# Shaping a minibinder for a PilZ domain-containing protein

The target is a PilZ domain-containing protein from Echinimonadaceae.

Target sequence: MITQGERRNFIRMSVDTPIRVKRLDSGDTISGTCQNLSATGLAVILSEPLKMGEEVEVFIDSTGDNIRPLEATATVLRMDPIEQDQYDVGFEITGYK

Starting binder: EPEFIKELKALPFNDEQNEALEKFIKEYEKIKNLSLDEQTEKGMRFFTKLYKEYRNSEAAKFAVLAIPFSHMKHLQEEAQ

Modelled complex:
Amino acid sequence: MITQGERRNFIRMSVDTPIRVKRLDSGDTISGTCQNLSATGLAVILSEPLKMGEEVEVFIDSTGDNIRPLEATATVLRMDPIEQDQYDVGFEITGYK
Amino acid sequence: EPEFIKELKALPFNDEQNEALEKFIKEYEKIKNLSLDEQTEKGMRFFTKLYKEYRNSEAAKFAVLAIPFSHMKHLQEEAQ
Repeated sequence: MITQGERRNFIRMSVDTPIRVKRLDSGDTISGTCQNLSATGLAVILSEPLKMGEEVEVFIDSTGDNIRPLEATATVLRMDPIEQDQYDVGFEITGYK
Repeated sequence: EPEFIKELKALPFNDEQNEALEKFIKEYEKIKNLSLDEQTEKGMRFFTKLYKEYRNSEAAKFAVLAIPFSHMKHLQEEAQ
């Protein structure tokens, strides 16, 4: 277990919400479920793997009309296969939009 | 009133979503003069509680996610 006491965003909000991840290198979009988020990171279950250090955009869609998705840019900090179509991916958020 | 609060109020939220926003605004008034680190910690603790309160309401669930995104963006901008 590795924790950094100097990171003020250690608290993670447990959620269960659909999320889309767009790869910046290809523009491909992967659907998944956001498990938790903090001020600087999020943990997501995806149907496809990502590469360590890869840059992406993440989107949480609104359930209402005329409200744009929540957006952030992020990099992959860890990628753990669970099963063939299930990957536990940790992201560091690099910018909120 | 800070710009991020004005932006949240401008969203076309329904009554339940606006209820969640008003709860956050009351919390923000309590923490807004604390250090950025304290605002982040107390905000995240509050958002965890707020999300649990509205998790069974799809109408409000998005608002309680939009709020921490806007707050975190504000704190990131203030740190510059």

Nothing here has been measured in a lab: the structures and all effects on binding are computed predictions.

## Helices 3 and 4

The first candidate puts glutamate in place of Gln76, a residue on the binder's helix 4 that only grazes the target's Thr94, Gly95 and Tyr96. The modelled interface deteriorates sharply, and the binder can no longer be placed reliably. Such light contacts do not explain the loss. The starting binder remains the working design, which changes only when a candidate improves on it.

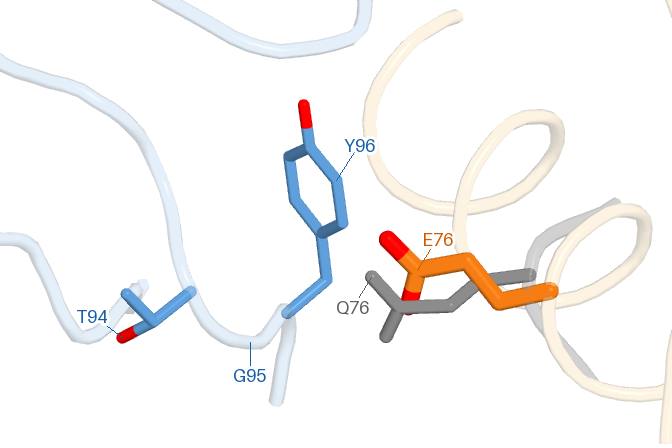
Glutamate (orange) in place of Gln76 (gray), overlaid on the earlier pose, with target Thr94, Gly95 and Tyr96 in blue. The close-ups each come from a single predicted structure, whose polar contacts are dashed; only those that persist from model to model count as bonds in the text.

Next comes phenylalanine in place of Arg45, which reaches from helix 3 to the target's Ile11. The result is a far poorer modelled interface. The binder adopts a different pose in which the ring has no lasting partner, suggesting that a hydrophobic neighbour alone is not enough to accommodate it.

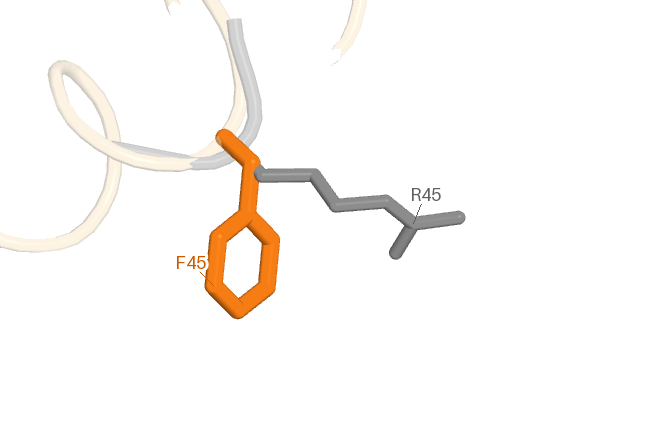
Phenylalanine in place of Arg45, with the old binder overlaid on the new pose.

Glutamine in place of Glu58 removes a charge from helix 4, where the glutamate brushes the target's Thr63. The modelled interface deteriorates. Glutamine makes no consistent contact with the target, and since the two side chains are similar in size, the charge may be what matters.

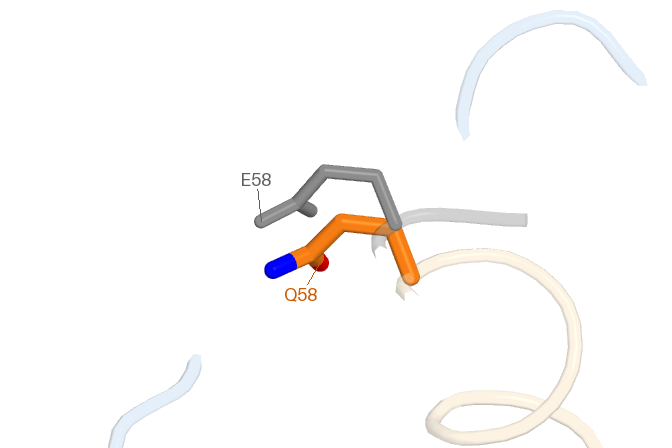
Glutamine in place of the binder's Glu58.

## The loop beside the target's Ile67

With arginine in place of Phe13, a binder loop trades a ring resting on the target's Ile67 for a long, charged chain. The modelled interface deteriorates badly. Arginine finds no regular partner, the binder's Pro12 also leaves Ile67, and its Leu65 moves from target Thr17 to Leu70. The ring probably holds this loop against a hydrophobic spot.

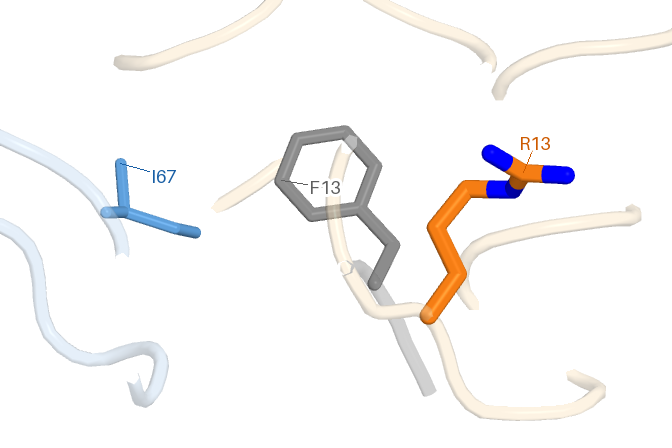
Arginine in place of Phe13, beside target Ile67.

## The binding face of the helices

Another candidate has methionine in place of Phe69, which sits on helix 4 among the target's Leu37, Ile60, Leu70 and Tyr96. A large deterioration of the modelled interface follows, leaving no trustworthy pose. Methionine is also hydrophobic, but its slender, flexible chain probably cannot fill this pocket as a broad ring does.

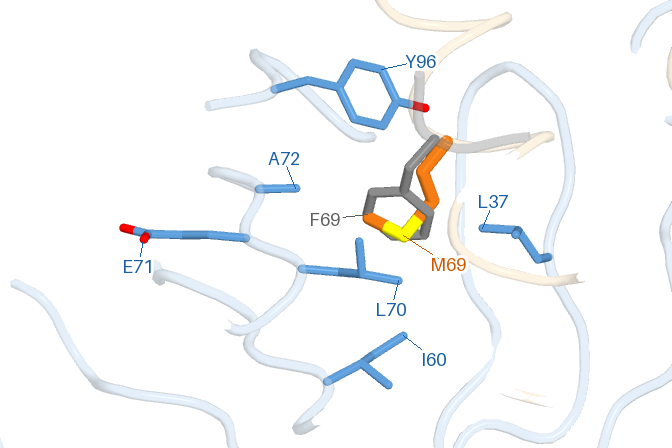
Methionine in place of Phe69, among target residues including Leu37, Ile60, Leu70 and Tyr96.

One turn away, alanine in place of Leu65 shortens a side chain that lies against the target's Thr17. Here too the modelled interface is much worse. The pose shifts, alanine only skims target Leu37 and Tyr96, and the binder's Glu41 loses target Ile11. Leucine's bulk may help set how the helix is seated.

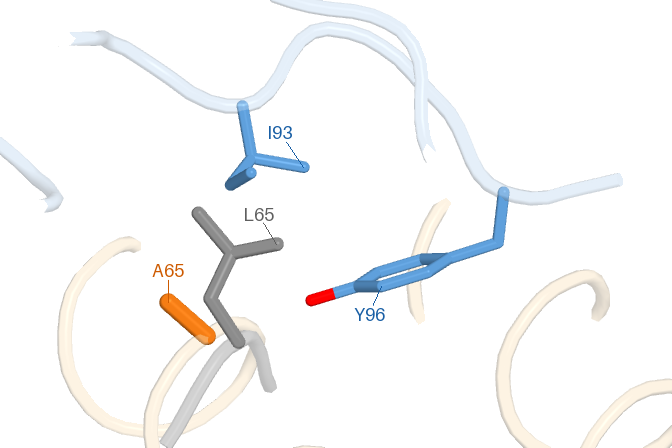
Alanine in place of Leu65, overlaid in the new pose near target Ile93 and Tyr96.

On helix 3, glutamate goes in place of Tyr51, whose ring covers the target's Met13 and Val15. The modelled interface deteriorates steeply. The binder docks differently, with the glutamate disengaged from the target. A carboxylate is costly to bury and is probably a poor match for these nonpolar residues.

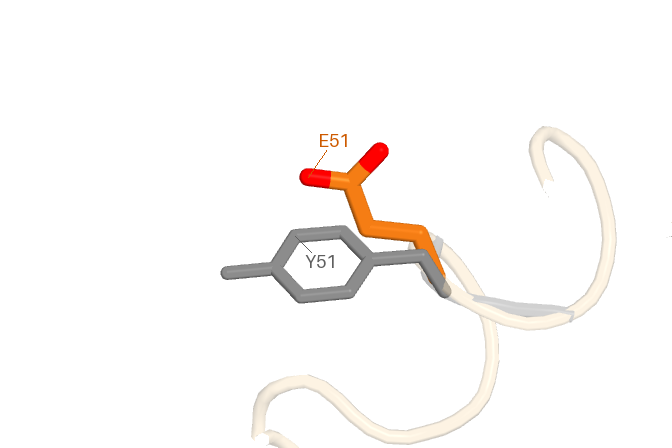
Glutamate in place of Tyr51, with the old binder overlaid on the new pose.

Arginine in place of Glu41 reverses the charge of a helix 3 residue that leans on the target's Ile11. This makes the modelled interface far worse. The pose changes, and arginine keeps no dependable contact. Added positive charge may be unwelcome along a stretch of target that already carries Arg7, Arg8 and Arg12.

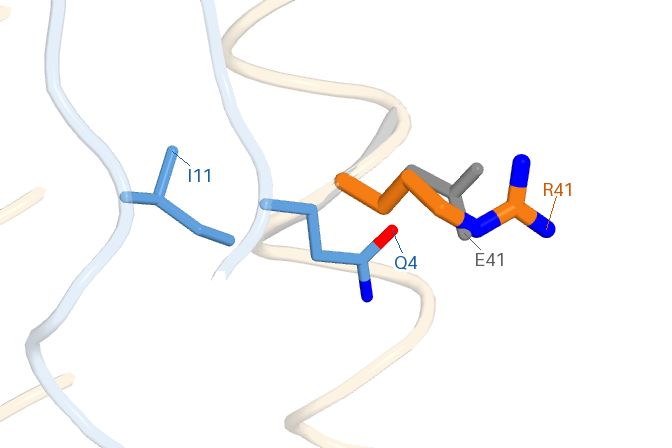
Arginine in place of Glu41, overlaid in the new pose with target Gln4 and Ile11.

Further along that helix comes lysine in place of Thr48, which lightly touches the target's Ile11, Arg12 and Met13. The modelled interface deteriorates severely, and no convincing pose emerges. Lysine may be too long for the space, and its charge could sit badly near the target's Arg12.

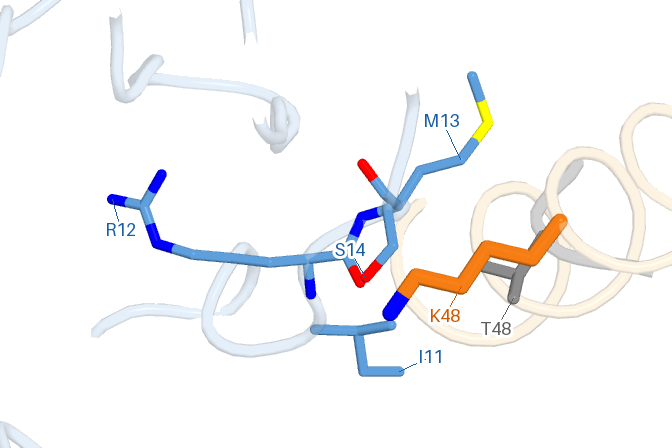
Lysine in place of Thr48, overlaid on the earlier pose beside target Ile11 through Ser14.

Alanine in place of Phe62 removes a helix 4 ring that spans the target's Asp61, Ser62, Ile67 and Leu70. The modelled interface worsens. Alanine reaches only target Ser62 and Thr63, so the likely cost is the hydrophobic contact with Ile67 and Leu70.

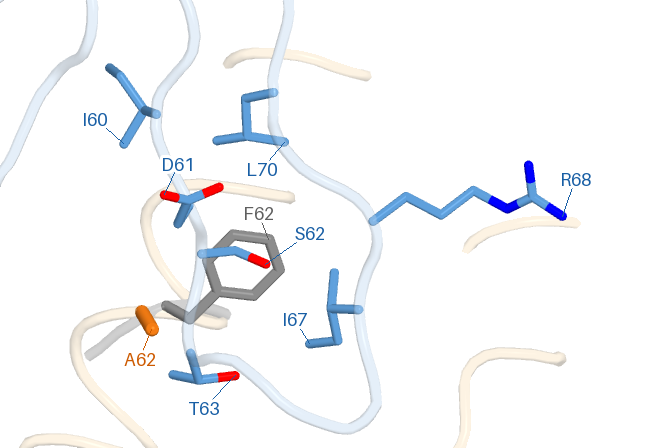
Alanine in place of Phe62, with target residues including Ser62, Thr63, Ile67 and Leu70.

Phenylalanine in place of Tyr51 keeps the ring that meets the target's Met13 and Val15 and drops only the hydroxyl. The modelled interface deteriorates greatly, and the binder's placement becomes uncertain. This points to a role for the hydroxyl, although the working design shows no hydrogen bond from it to the target.

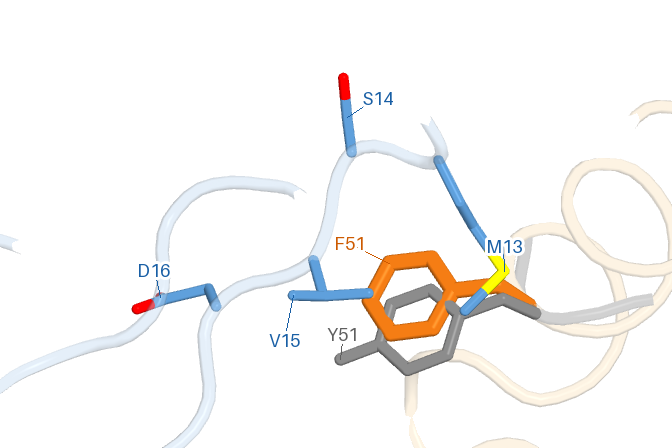
Phenylalanine in place of Tyr51, overlaid on the earlier pose beside target Met13 through Asp16.

Back on helix 4, isoleucine in place of Met72 alters a side chain nestled against the target's Ala39 and Tyr96. The outcome is a poorer modelled interface. The binder takes another pose, where isoleucine has no stable contact. Its shorter, branched shape may lack the reach of methionine.

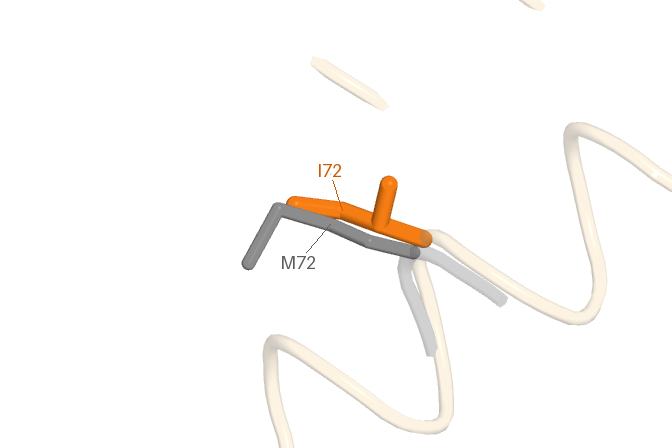
Isoleucine in place of Met72, with the old binder overlaid on the new pose.

Next door, phenylalanine goes in place of His71, which has no persistent contact with the target. The modelled interface improves, and Phe71 enters the working design. The new ring does not engage the target either, but the binder's Tyr51 gains a hydrogen bond to the backbone of target Asp16, and its Phe69 now meets target Glu71. The effect appears indirect, perhaps arising from how the binder's helices settle together.

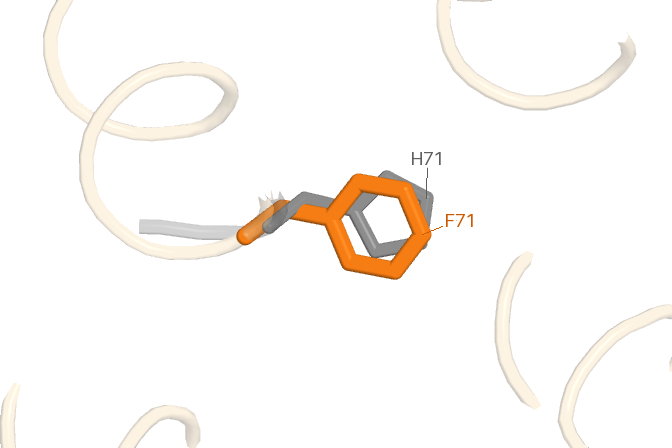
Phenylalanine in place of the binder's His71.

Proline in place of Tyr51 changes the residue that makes this hydrogen bond while covering the target's Met13 and Val15. The modelled interface deteriorates heavily. Proline has no steady hold on the target. The binder's Leu65 picks up target Val15 and Ile60, but its Phe13, Ala66 and Phe69 all lose contacts. Proline may distort helix 3, and together the substitutions here suggest that both ring and hydroxyl are needed.

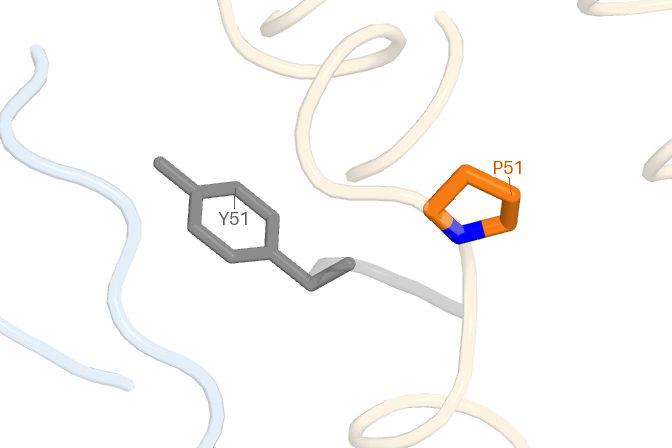
Proline in place of Tyr51, with the old binder overlaid on the new pose.

Glycine in place of Phe62 takes away the whole side chain facing the target's Asp61, Ser62, Ile67 and Leu70. A much poorer modelled interface results. Glycine scarcely reaches target Ser62 and Thr63, the contacts gained with Phe71 disappear, and the binder's Ala66 leaves target Leu70. As with alanine, the missing ring is the likely cause, and glycine may also loosen the helix.

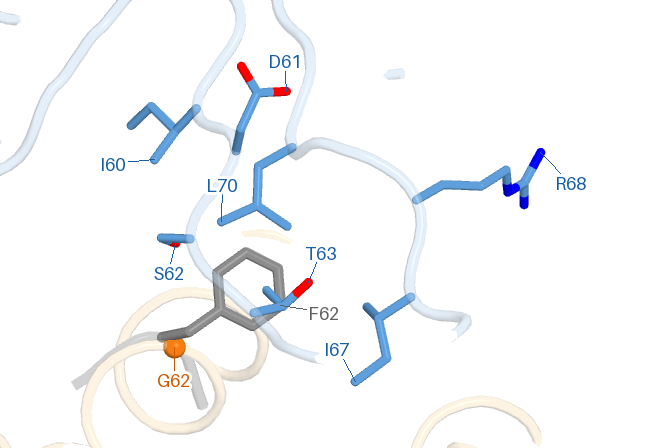
Glycine in place of Phe62, with target residues including Asp61, Ser62, Ile67 and Leu70.

## The edge beside the target's Tyr96

Glutamate in place of Gln76 comes up again, now with Phe71 present. In this working design, the glutamine rests on the target's Gly95 and hydrogen-bonds to the backbone of Tyr96. This time the modelled interface improves, and Glu76 is kept.

Glutamate retains the backbone bond and lies against Tyr96. Elsewhere, target Asp16 gains a hydrogen bond from the binder's Tyr51 and a salt bridge with its Lys61, while binder Leu65 reaches target Met13. Only Phe71 separates this candidate from the first, so the effect depends on that residue, possibly because it positions helix 4 to suit glutamate.

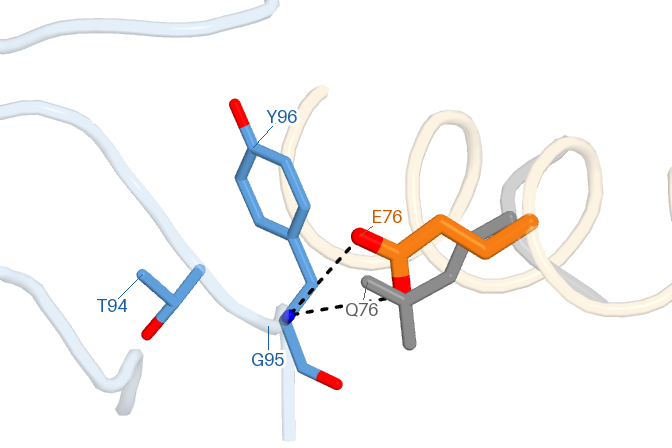
Glutamate in place of Gln76, alongside target Thr94, Gly95 and Tyr96.

## Around the target's Met13 and Leu37

Tyrosine in place of Thr48 sets a large ring where threonine just brushes the target's Ile11, Arg12 and Met13. The modelled interface deteriorates. Tyrosine does meet target Met13 and Ser14, and binder Thr40 gains target Phe10. However, binder Phe47 loses Met13, and the new hydrogen bond and salt bridge to target Asp16 vanish. Like lysine, tyrosine may crowd this spot.

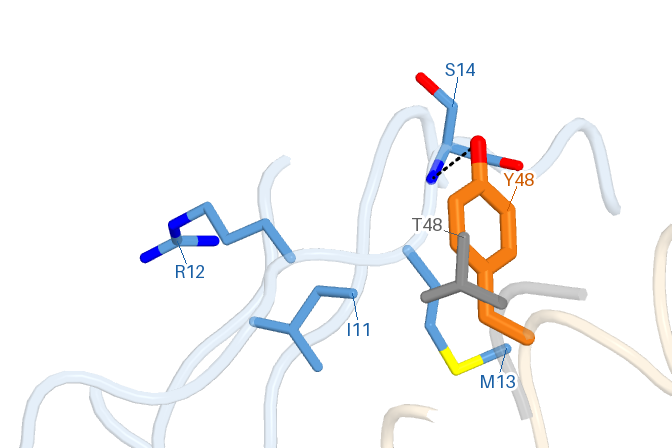
Tyrosine in place of Thr48, beside target Ile11 through Ser14.

Methionine in place of Pro68 changes a helix 4 residue that touches the target's Met13 in the starting binder but has no regular partner in the working design. The modelled interface improves, so Met68 is carried forward. It reaches target Leu37, and binder Thr48 settles onto Met13. Methionine probably fills a hydrophobic gap, and removing proline may also steady the helix.

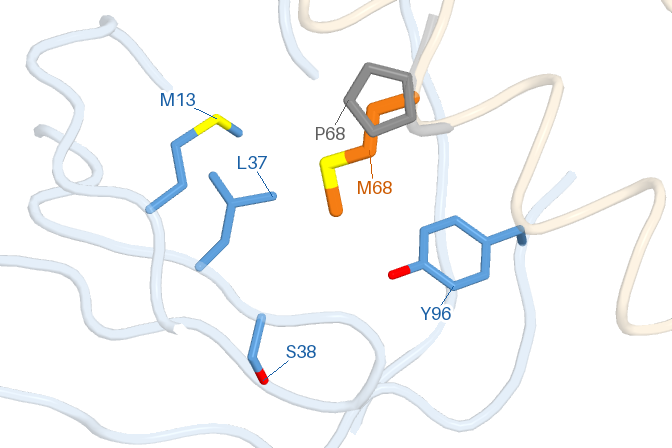
Methionine in place of Pro68, with target Met13, Leu37, Ser38 and Tyr96.

Phenylalanine in place of Leu65 enlarges the side chain resting on the target's Thr17. The modelled interface is essentially unchanged, and the working design keeps leucine. The ring touches target Met13, Val15, Thr17, Leu37 and Ile60, and binder Lys73 is no longer close to the like charge of target Arg68. Yet the binder's Phe47 and Thr48 both lose Met13, so gains and losses may cancel.

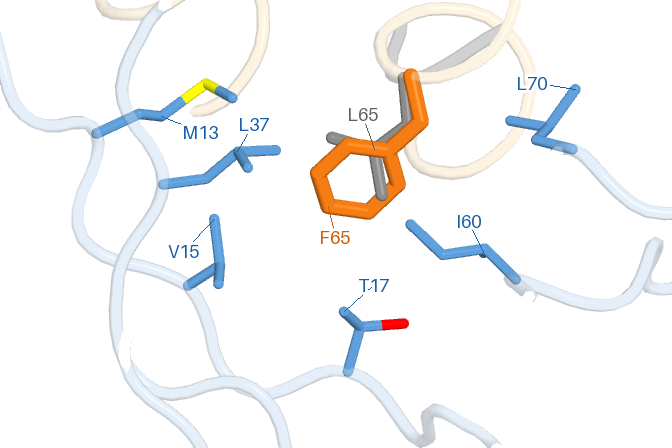
Phenylalanine in place of Leu65, among target Met13, Val15, Thr17, Leu37 and Ile60.

## The whole interface

The best design combines Met68, Phe71 and Glu76. Its modelled interface is far better than the starting binder's and is predicted with confidence.

Final binder: EPEFIKELKALPFNDEQNEALEKFIKEYEKIKNLSLDEQTEKGMRFFTKLYKEYRNSEAAKFAVLAIMFSFMKHLEEEAQ

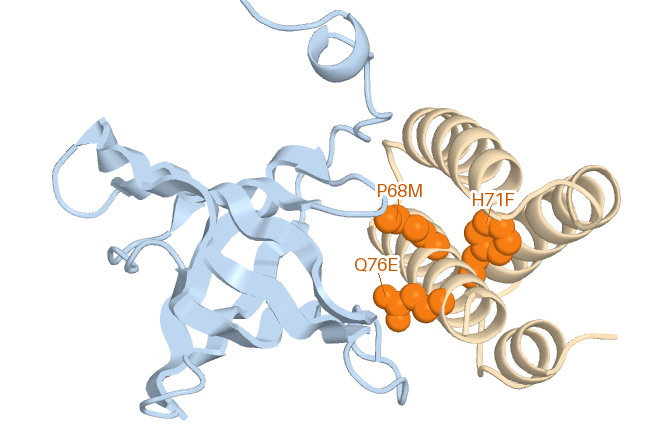
The final complex, with the target pale blue, the binder pale orange and the substituted side chains as orange spheres.

For this target, the predictions favor a broad hydrophobic face on the binder's helix 4. That means aromatic rings at positions 62 and 69 against the target's Ile60 and Leu70, leucine or phenylalanine at 65 over its Thr17, and flexible methionines at 68 and 72 to reach its Leu37, Ala39 and Tyr96. The binder's Phe13 adds a ring against target Ile67, while its Phe71 seems to help indirectly.

On helix 3, they favor tyrosine at 51, covering the target's Met13 and Val15 and joining binder Lys61 in holding target Asp16. Position 48 does best as a compact threonine, with Glu41 and Arg45 left in place. At the end of helix 4, glutamate at 76 beside the target's Tyr96 is preferred only once Phe71 is present.

The predictions argue against shrinking the hydrophobic anchors or giving them a charge, removing the hydroxyl of binder Tyr51, or adding bulk that gains local contacts at the expense of the polar links to the target's Asp16.